# Editing a nanobody against 7,8-dihydroneopterin aldolase

The target is 7,8-dihydroneopterin aldolase, a folate pathway enzyme, here from a PVC group bacterium. The site comprises two helical stretches, rich in lysine and arginine, and the loop between them.

Target sequence, possibly one domain of the protein: MSSDRKTMDQIRLSRITLNTVIGVNPRERKTPQPVNVDLTLHLDLRAAGRRDRLRDTIDYAALVQRVRKVASKSHFRLLESLAEALAGLCLREKRVAAVDVTVEKPQALPGIGVAVTISRSR

Starting nanobody, 118 residues: QVQLQESGGGLVQPGGSLRLSCIASGRTSDLVQMGWFRQVPGKERTFVSGILWEIGFTYYVNSVKGRFTISRDRAKNTVYLQMNSLKPEDTAVYYCAASTYDSDDDYWGQGTQVTVSS

Co-folded model of the target and the binder:
Amino acid sequence: MSSDRKTMDQIRLSRITLNTVIGVNPRERKTPQPVNVDLTLHLDLRAAGRRDRLRDTIDYAALVQRVRKVASKSHFRLLESLAEALAGLCLREKRVAAVDVTVEKPQALPGIGVAVTISRSR
Amino acid sequence: QVQLQESGGGLVQPGGSLRLSCIASGRTSDLVQMGWFRQVPGKERTFVSGILWEIGFTYYVNSVKGRFTISRDRAKNTVYLQMNSLKPEDTAVYYCAASTYDSDDDYWGQGTQVTVSS
């Protein structure tokens, strides 16, 4: 029980870079800024590994394309809200049992990035 | 290509309500999101509200939260904006907008005028 998360297989999609309108400041409302997204998808990969068949896993290239398009065309104020939306998008994949989403503003403060990480499950 | 047609604008007194509709036609199988922007003469177009098409996730600019509600009917490729407790500051041309997965272009409707005045 206590180690269920540690034993589930995962697909990690790292350094998904994009530009989007995000933040509460007036300047942020007009100009897209860099945002980095990391996704960790929790699912069972045993069938895909044994059978070497695409239908037994996630088309992660297509998912990344959807994530980039949704995020880049959005107008969220908070990193938390963007993260929630992206988690919802990932969980539309029936095979995905849970997702960890990190959204980062690398230029949120001088020399300091700010990131939010959330975990959601079905 | 996606074509957008708005309706539902008009003249209303402060405190009143209007419901805007926008129907999408053409190549609508790849919708990413739809939403509403508004523009006051002499100023740039600004975001009002959006809905992620596939998952139905909604969001709003702070000034309309609690007064405006965006919704969709996926079967009709239609987005709605219910505008309650209207204020003179809400006076603008309202534009429907859409984006798709297979194009970098945003699609825009012709706009519908909303005027809130006594």
């Amino acid at each position: 029980m206590s180690s269920d998360r540690k034993t589930m297989d995962q697909i990690r999609l790292s350094r998904i870079t994009l530009n989007t309108v995000i933040g509460v400041n007036p300047r942020e409302r007009k100009t897209p800024q860099p945002v980095n997204v990391d996704l960790t998808l929790h699912l069972d990969l045993r069938a895909a590994g044994r059978r070497d068949r695409l239908r037994d896993t996630i088309d992660y290239a297509a998912l990344v394309q959807r994530v980039r398009k949704v995020a880049s065309k959005s107008h969220f104020r908070l990193l938390e809200s963007l993260a929630e939306a992206l988690a919802g998008l990932c969980l539309r994949e029936k095979r995905v049992a849970a997702v960890d989403v990190t959204v980062e503003k690398p230029q949120a403060l001088p020399g300091i990035g700010v990131a939010v990480t959330i975990s959601r499950s079905r | 290509q996606v074509q957008l047609q708005e309706s539902g604008g008009g003249l209303v007194q402060p405190g009143g309500s209007l419901r805007l509709s926008c129907i999408a036609s053409g190549r609508t199988s790849d919708l990413v999101q739809m939403g509403w922007f508004r523009q006051v003469p002499g100023k740039e177009r600004t975001f009002v509200s959006g809905i992620l098409w596939e998952i139905g996730f909604t969001y709003y600019v702070n000034s309309v939260k609690g007064r405006f509600t965006i919704s969709r009917d996926r079967a009709k490729n239609t987005v709605y904006l219910q505008m309650n407790s209207l204020k003179p500051e809400d006076t603008a041309v309202y534009y429907c907008a859409a984006s798709t997965y297979d194009s970098d272009d945003d699609y825009w409707g012709q706009g519908t005028q909303v005027t809130v005045s006594s």

Every structure and binding outcome here comes from computation, not experiment. Numbering runs sequentially along each chain, rather than following an antibody scheme.

The nanobody's CDR1 and CDR3 lie along the target helix spanning Arg66 to Lys73. CDR2 reaches the target's Ser74 to Phe76 loop and the helix spanning Glu84 to Arg92. Edits are always to the nanobody, and each variant is built on and compared with the best design so far.

## Val32→Phe and Tyr101→Glu

This pair sharply weakens predicted binding. CDR1's Val32 and CDR3's Tyr101 both rest against the target's Lys69 and Val70, with Tyr101 also touching Arg66. The variant has no reliable placement, so crowding by phenylalanine and loss of the tyrosine ring both remain suspects.

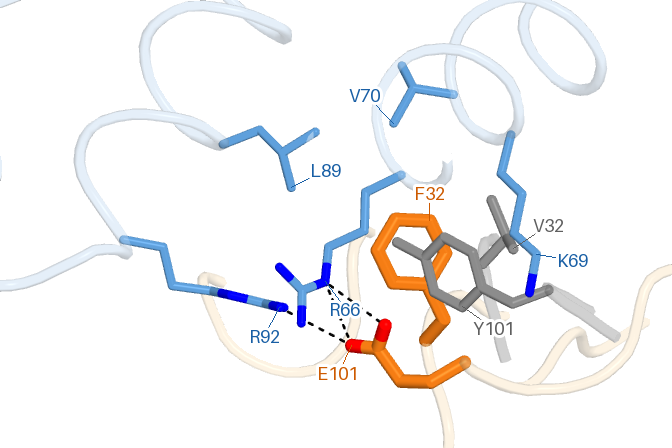
Val32→Phe and Tyr101→Glu near the target's Arg66, Lys69 and Val70, with old side chains gray, new ones orange and target residues blue. The close-ups each come from a single predicted structure, whose polar contacts are dashed; some don't hold up in repeat predictions, and the text doesn't count them.

## Ile55→Asp

Should the binder carry Ile55→Asp, its expected affinity falls steeply. Ile55, in CDR2, sits against the target's Gly88 and Arg92, and the aspartate version cannot be positioned with confidence. An acid near arginine sounds attractive, but this spot probably needs nonpolar cover.

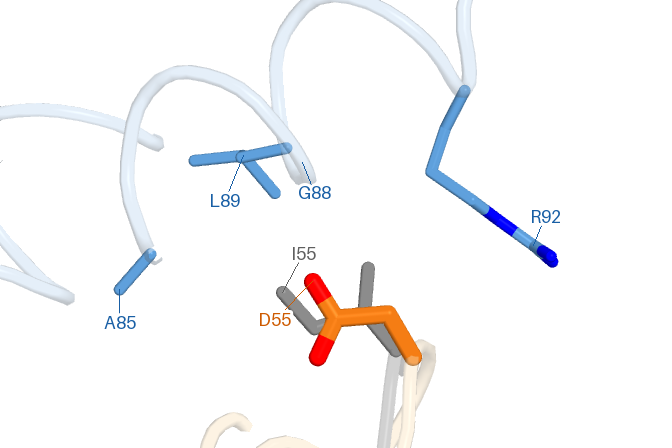
Ile55→Asp overlaid on the earlier pose, near the target's Gly88 and Arg92.

## Glu54→Ile

With Glu54→Ile, binding drops far, per the model. CDR2's Glu54 forms salt bridges with the target's Arg66 and Arg92. Isoleucine cannot pair with either charge, which may be why no dependable complex emerges.

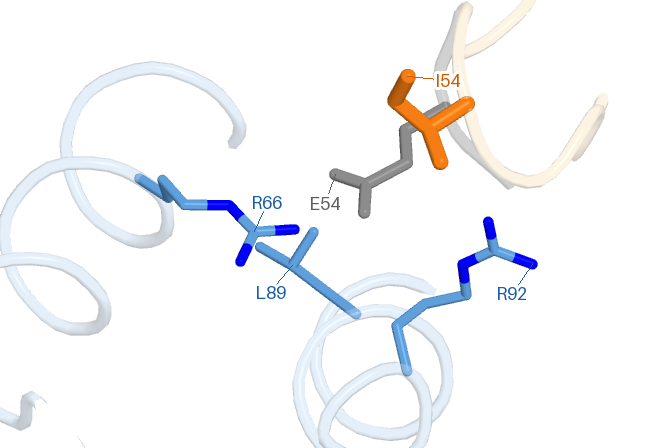
Glu54→Ile overlaid on the earlier pose, near the target's Arg66 and Arg92.

## Ile55→Ser

The computed affinity of the Ile55→Ser variant comes out far behind. Its binding position is uncertain, but serine has little to replace isoleucine's contact with the target's Gly88 and Arg92. Since serine is neutral, charge alone seems not to explain the aspartate result.

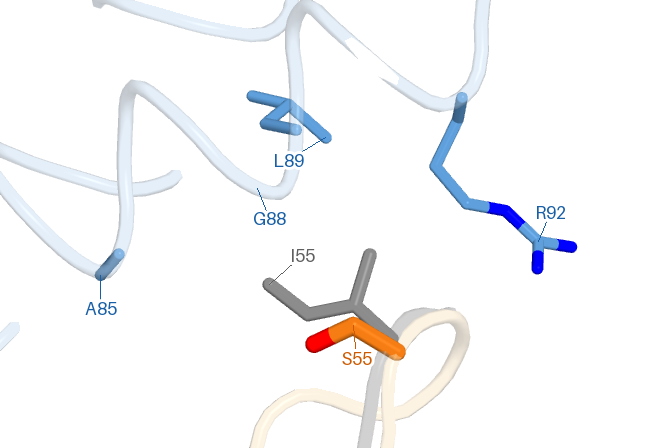
Ile55→Ser overlaid on the earlier pose, near the target's Ala85, Gly88 and Arg92.

## Glu54→Pro and Ile55→Trp

In the presence of these edits, modelled binding appears greatly diminished, with no trustworthy pose. Proline removes the salt bridges to the target's Arg66 and Arg92 and constrains the loop, while tryptophan adds bulk beside Gly88. Their effects cannot be separated.

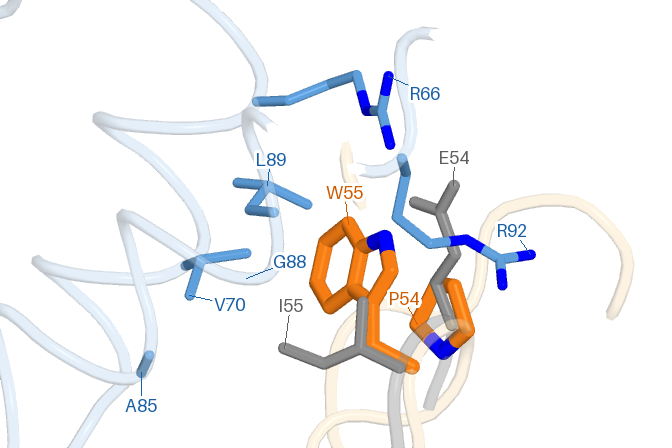
Glu54→Pro and Ile55→Trp overlaid on the earlier pose, near the target's Arg66, Gly88 and Arg92.

## Tyr59→Met

Tyr59→Met strengthens predicted binding. CDR2's Tyr59 lies against the target's Ser74, His75 and Phe76 and hydrogen bonds to the His75 backbone. Methionine keeps all three contacts without that bond.

Nearby, the binder's Leu52 gains the target's Phe76, Ile55 trades Gly88 for Ala85, and framework Phe37 leaves His75. A flexible nonpolar chain may let CDR2 settle more snugly. Met59 is carried forward.

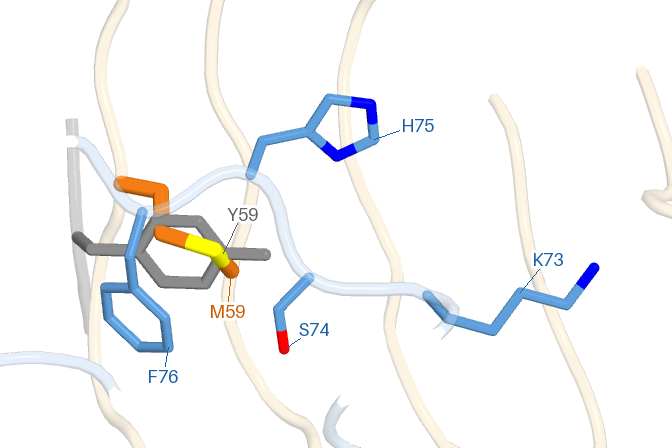
Tyr59→Met beside the target's Ser74, His75 and Phe76.

## Ile55→Asn

Should the binder carry Ile55→Asn, its computed affinity falls sharply. Isoleucine's contacts with the target's Ala85 and Arg92 give way to a hydrogen bond to the Ala85 backbone. A salt bridge between framework Glu44 and the target's Lys30 also disappears. One polar bond is apparently poor payment for the nonpolar surface lost.

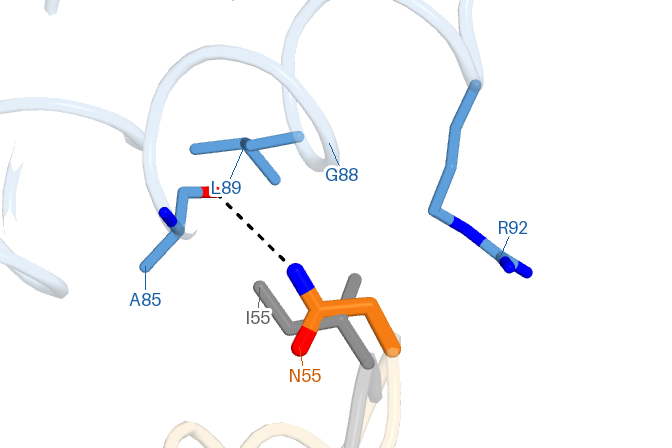
Ile55→Asn beside the target's Ala85, Gly88 and Arg92.

## Tyr101→Phe

With Tyr101→Phe, binding drops, per the model. The ring still meets the target's Arg66 but leaves Lys69 and Val70. Only a hydroxyl is removed, so that group may help seat the ring, although no hydrogen bond from it is evident.

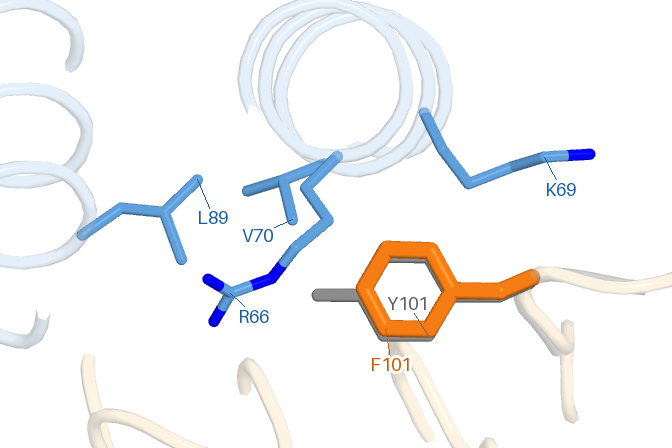
Tyr101→Phe near the target's Arg66, Lys69 and Val70.

## Glu54→Asp and Tyr101→Ile

This variant's predicted affinity comes out behind. Asp54 still touches the target's Arg92 but loses both salt bridges, plausibly because it is one carbon shorter. Ile101 keeps the target's Arg66 and Lys69 while exchanging Val70 for Gln65, and the binder's Glu44 parts from Lys30. Either edit could be responsible.

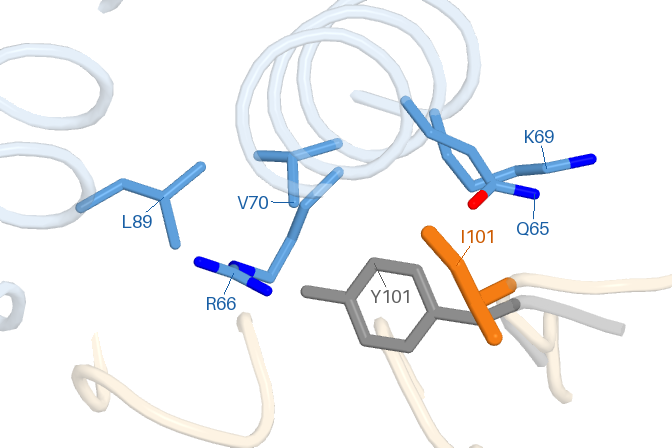
Tyr101→Ile near the target's Gln65, Arg66, Lys69 and Val70.

## Val32→Asp and Met59→Ile

With both present, modelled binding appears severely diminished, and the complex is poorly defined. Aspartate puts a charge where valine meets the target's Lys69 and Val70, while branched isoleucine may follow the Ser74 to Phe76 loop less easily than methionine. Neither idea is tested separately.

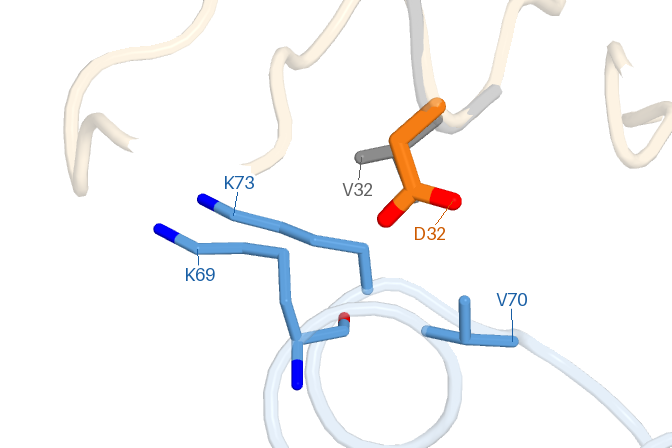
Val32→Asp overlaid on the earlier pose, near the target's Lys69, Val70 and Lys73.

## Val32→Leu

Val32→Leu greatly weakens predicted binding. Leucine retains the target's Lys69 and Val70 and adds Lys73, so the contacts alone do not explain the decline. The space may simply suit the smaller valine.

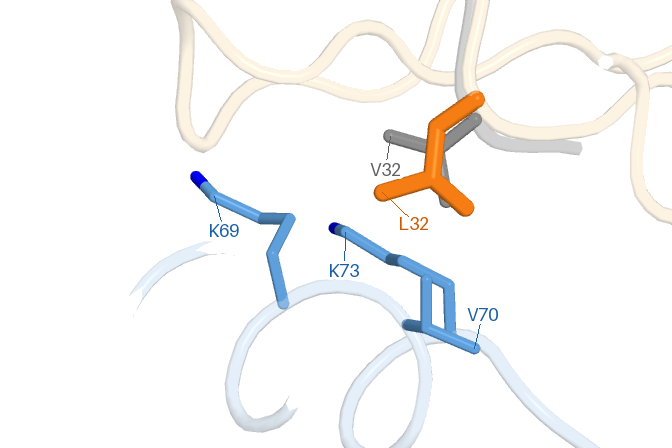
Val32→Leu beside the target's Lys69, Val70 and Lys73.

## Leu52→Phe

Should the binder carry Leu52→Phe, its expected affinity falls a long way. This CDR2 leucine touches the target's Val70 and Phe76, and the ring extends to Lys73 and Ser74 as well. However, the binder's Asp104 loses its backbone hydrogen bond to Lys73, and Glu44 its salt bridge to Lys30. The extra bulk probably displaces other parts of the interface.

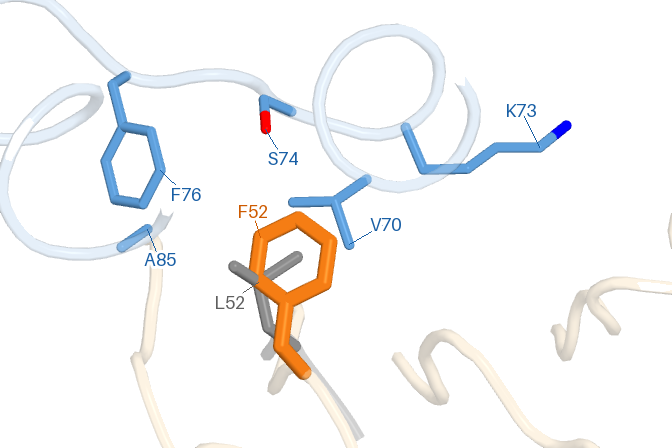
Leu52→Phe among the target's Val70, Lys73, Ser74 and Phe76.

## Tyr101→Phe and Asp106→Tyr

With this CDR3 pair, binding drops heavily, per the model. Phe101 meets only the target's Gln65 and Arg66. Tyr106 merely grazes Lys73 and His75, giving up aspartate's salt bridge to Lys73, and the binder's Glu54 loses its bridge to Arg66. Tyr101→Phe alone costs less, suggesting that Asp106 makes its own contribution.

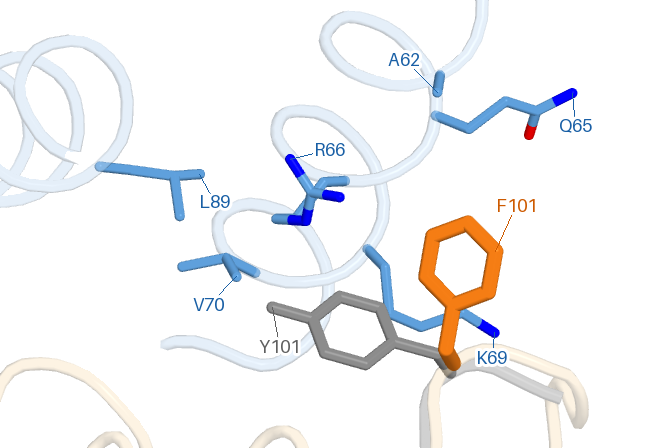
Tyr101→Phe near the target's Gln65, Arg66, Lys69 and Val70.

## Ile55→Asp and Asp104→Pro

The computed affinity here comes out far behind, without a credible binding arrangement. Proline removes CDR3's salt bridge to the target's Lys69 and may disturb its backbone hydrogen bond to Lys73. But Ile55→Asp, which replaces the nonpolar contact at Ala85 and Arg92, is already damaging alone, so proline's share is unknown.

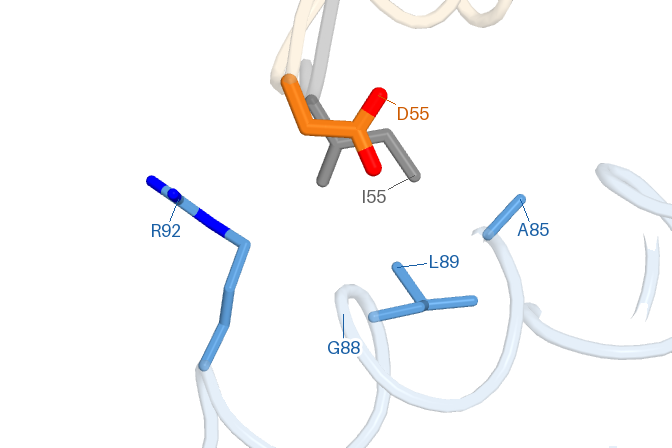
Ile55→Asp overlaid on the earlier pose, near the target's Ala85 and Arg92.

## Leu52→Ile and Phe57→Asn

In the presence of these CDR2 edits, modelled binding appears enhanced. Ile52 keeps leucine's contacts with the target's Val70 and Phe76. Asn57 stays against Ala85 but gives up phenylalanine's contact with Glu84.

The contacts offer no clear reason for the gain. Reshaping position 52 or removing a bulky ring beside an acid might help, but neither edit can be credited alone. Both are carried forward alongside Met59.

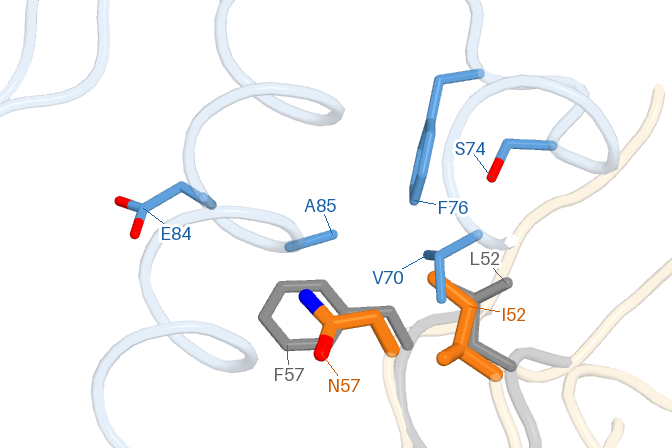
Leu52→Ile and Phe57→Asn near the target's Val70, Phe76, Glu84 and Ala85.

## Ser99→Thr and Tyr101→Leu

These CDR3 edits markedly weaken predicted binding. Thr99 adds the target's Lys69 to serine's contact with Lys73, while Leu101 exchanges Val70 for Gln65. The binder's Asp104 also loses its backbone hydrogen bond to Lys73. CDR3 seems to shift along the helix, though either edit could cause that.

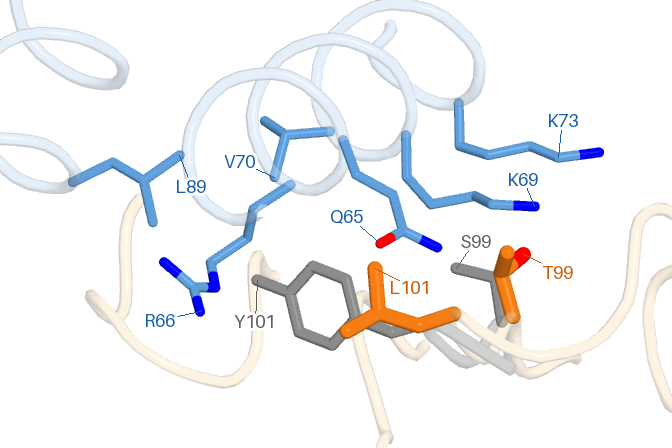
Ser99→Thr and Tyr101→Leu along the target's Gln65, Lys69, Val70 and Lys73.

## Ile52→Phe and Met59→His

Should the binder carry both, its expected affinity falls sharply. His59 keeps the target's Ser74, His75 and Phe76 and restores the hydrogen bond to the His75 backbone. Phe52 again spreads beyond Val70 and Phe76 to Lys73 and Ser74, while the binder's Tyr101 leaves Val70 and Asp104 loses its bond to Lys73. The resemblance to Leu52→Phe implicates the phenylalanine, leaving histidine's effect unresolved.

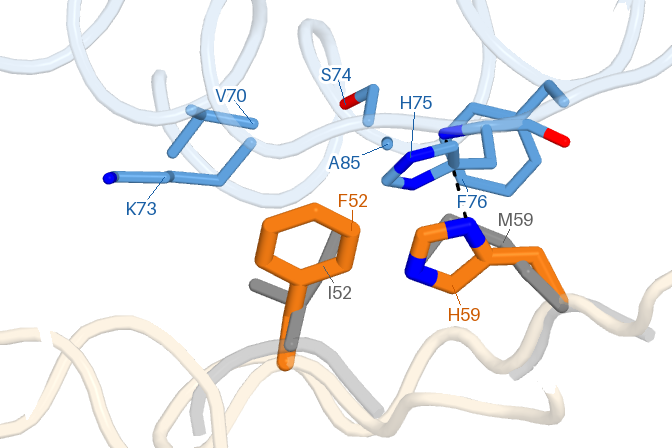
Ile52→Phe and Met59→His near the target's Val70, Lys73, His75 and Phe76.

## The resulting design

The best design overall carries Leu52→Ile, Phe57→Asn and Tyr59→Met. It is predicted to bind better than the starting nanobody, with a confidently modelled interface.

Final sequence: QVQLQESGGGLVQPGGSLRLSCIASGRTSDLVQMGWFRQVPGKERTFVSGIIWEIGNTMYVNSVKGRFTISRDRAKNTVYLQMNSLKPEDTAVYYCAASTYDSDDDYWGQGTQVTVSS

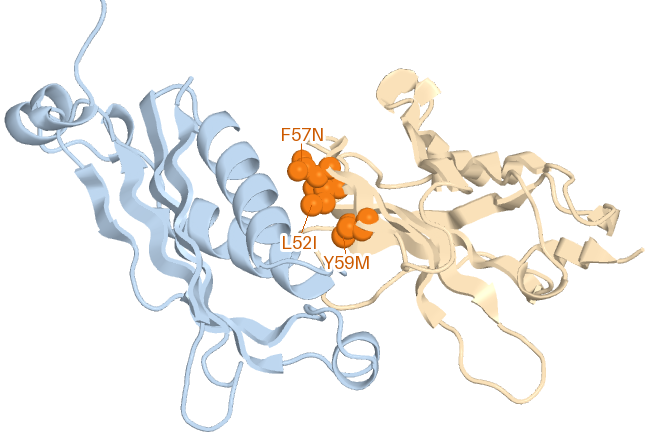
The whole final complex, with the target pale blue, the binder pale orange and the changed side chains as orange spheres.

## What this target wants

The predictions favor closely fitted nonpolar side chains surrounded by acids. On the binder, that means compact Val32 against the target's Lys69 and Val70, Ile52 against Val70 and Phe76, and flexible Met59 along the Ser74 to Phe76 loop. Ile55 covers Ala85, Gly88, Leu89 and Arg92, and Tyr101 spans Arg66, Lys69 and Val70. Position 57 accepts a smaller, polar asparagine, at least alongside Ile52.

The modelled charge pairs worth keeping are the binder's Glu54 with the target's Arg92, Asp104 with Lys69, Asp106 with Lys73 and Glu44 with Lys30.

The computed results argue against extra bulk at 32, an aromatic ring at 52, polar residues at 55, and replacing Glu54 or Tyr101. They also discourage adding contacts at the expense of Asp104's backbone hydrogen bond to the target's Lys73.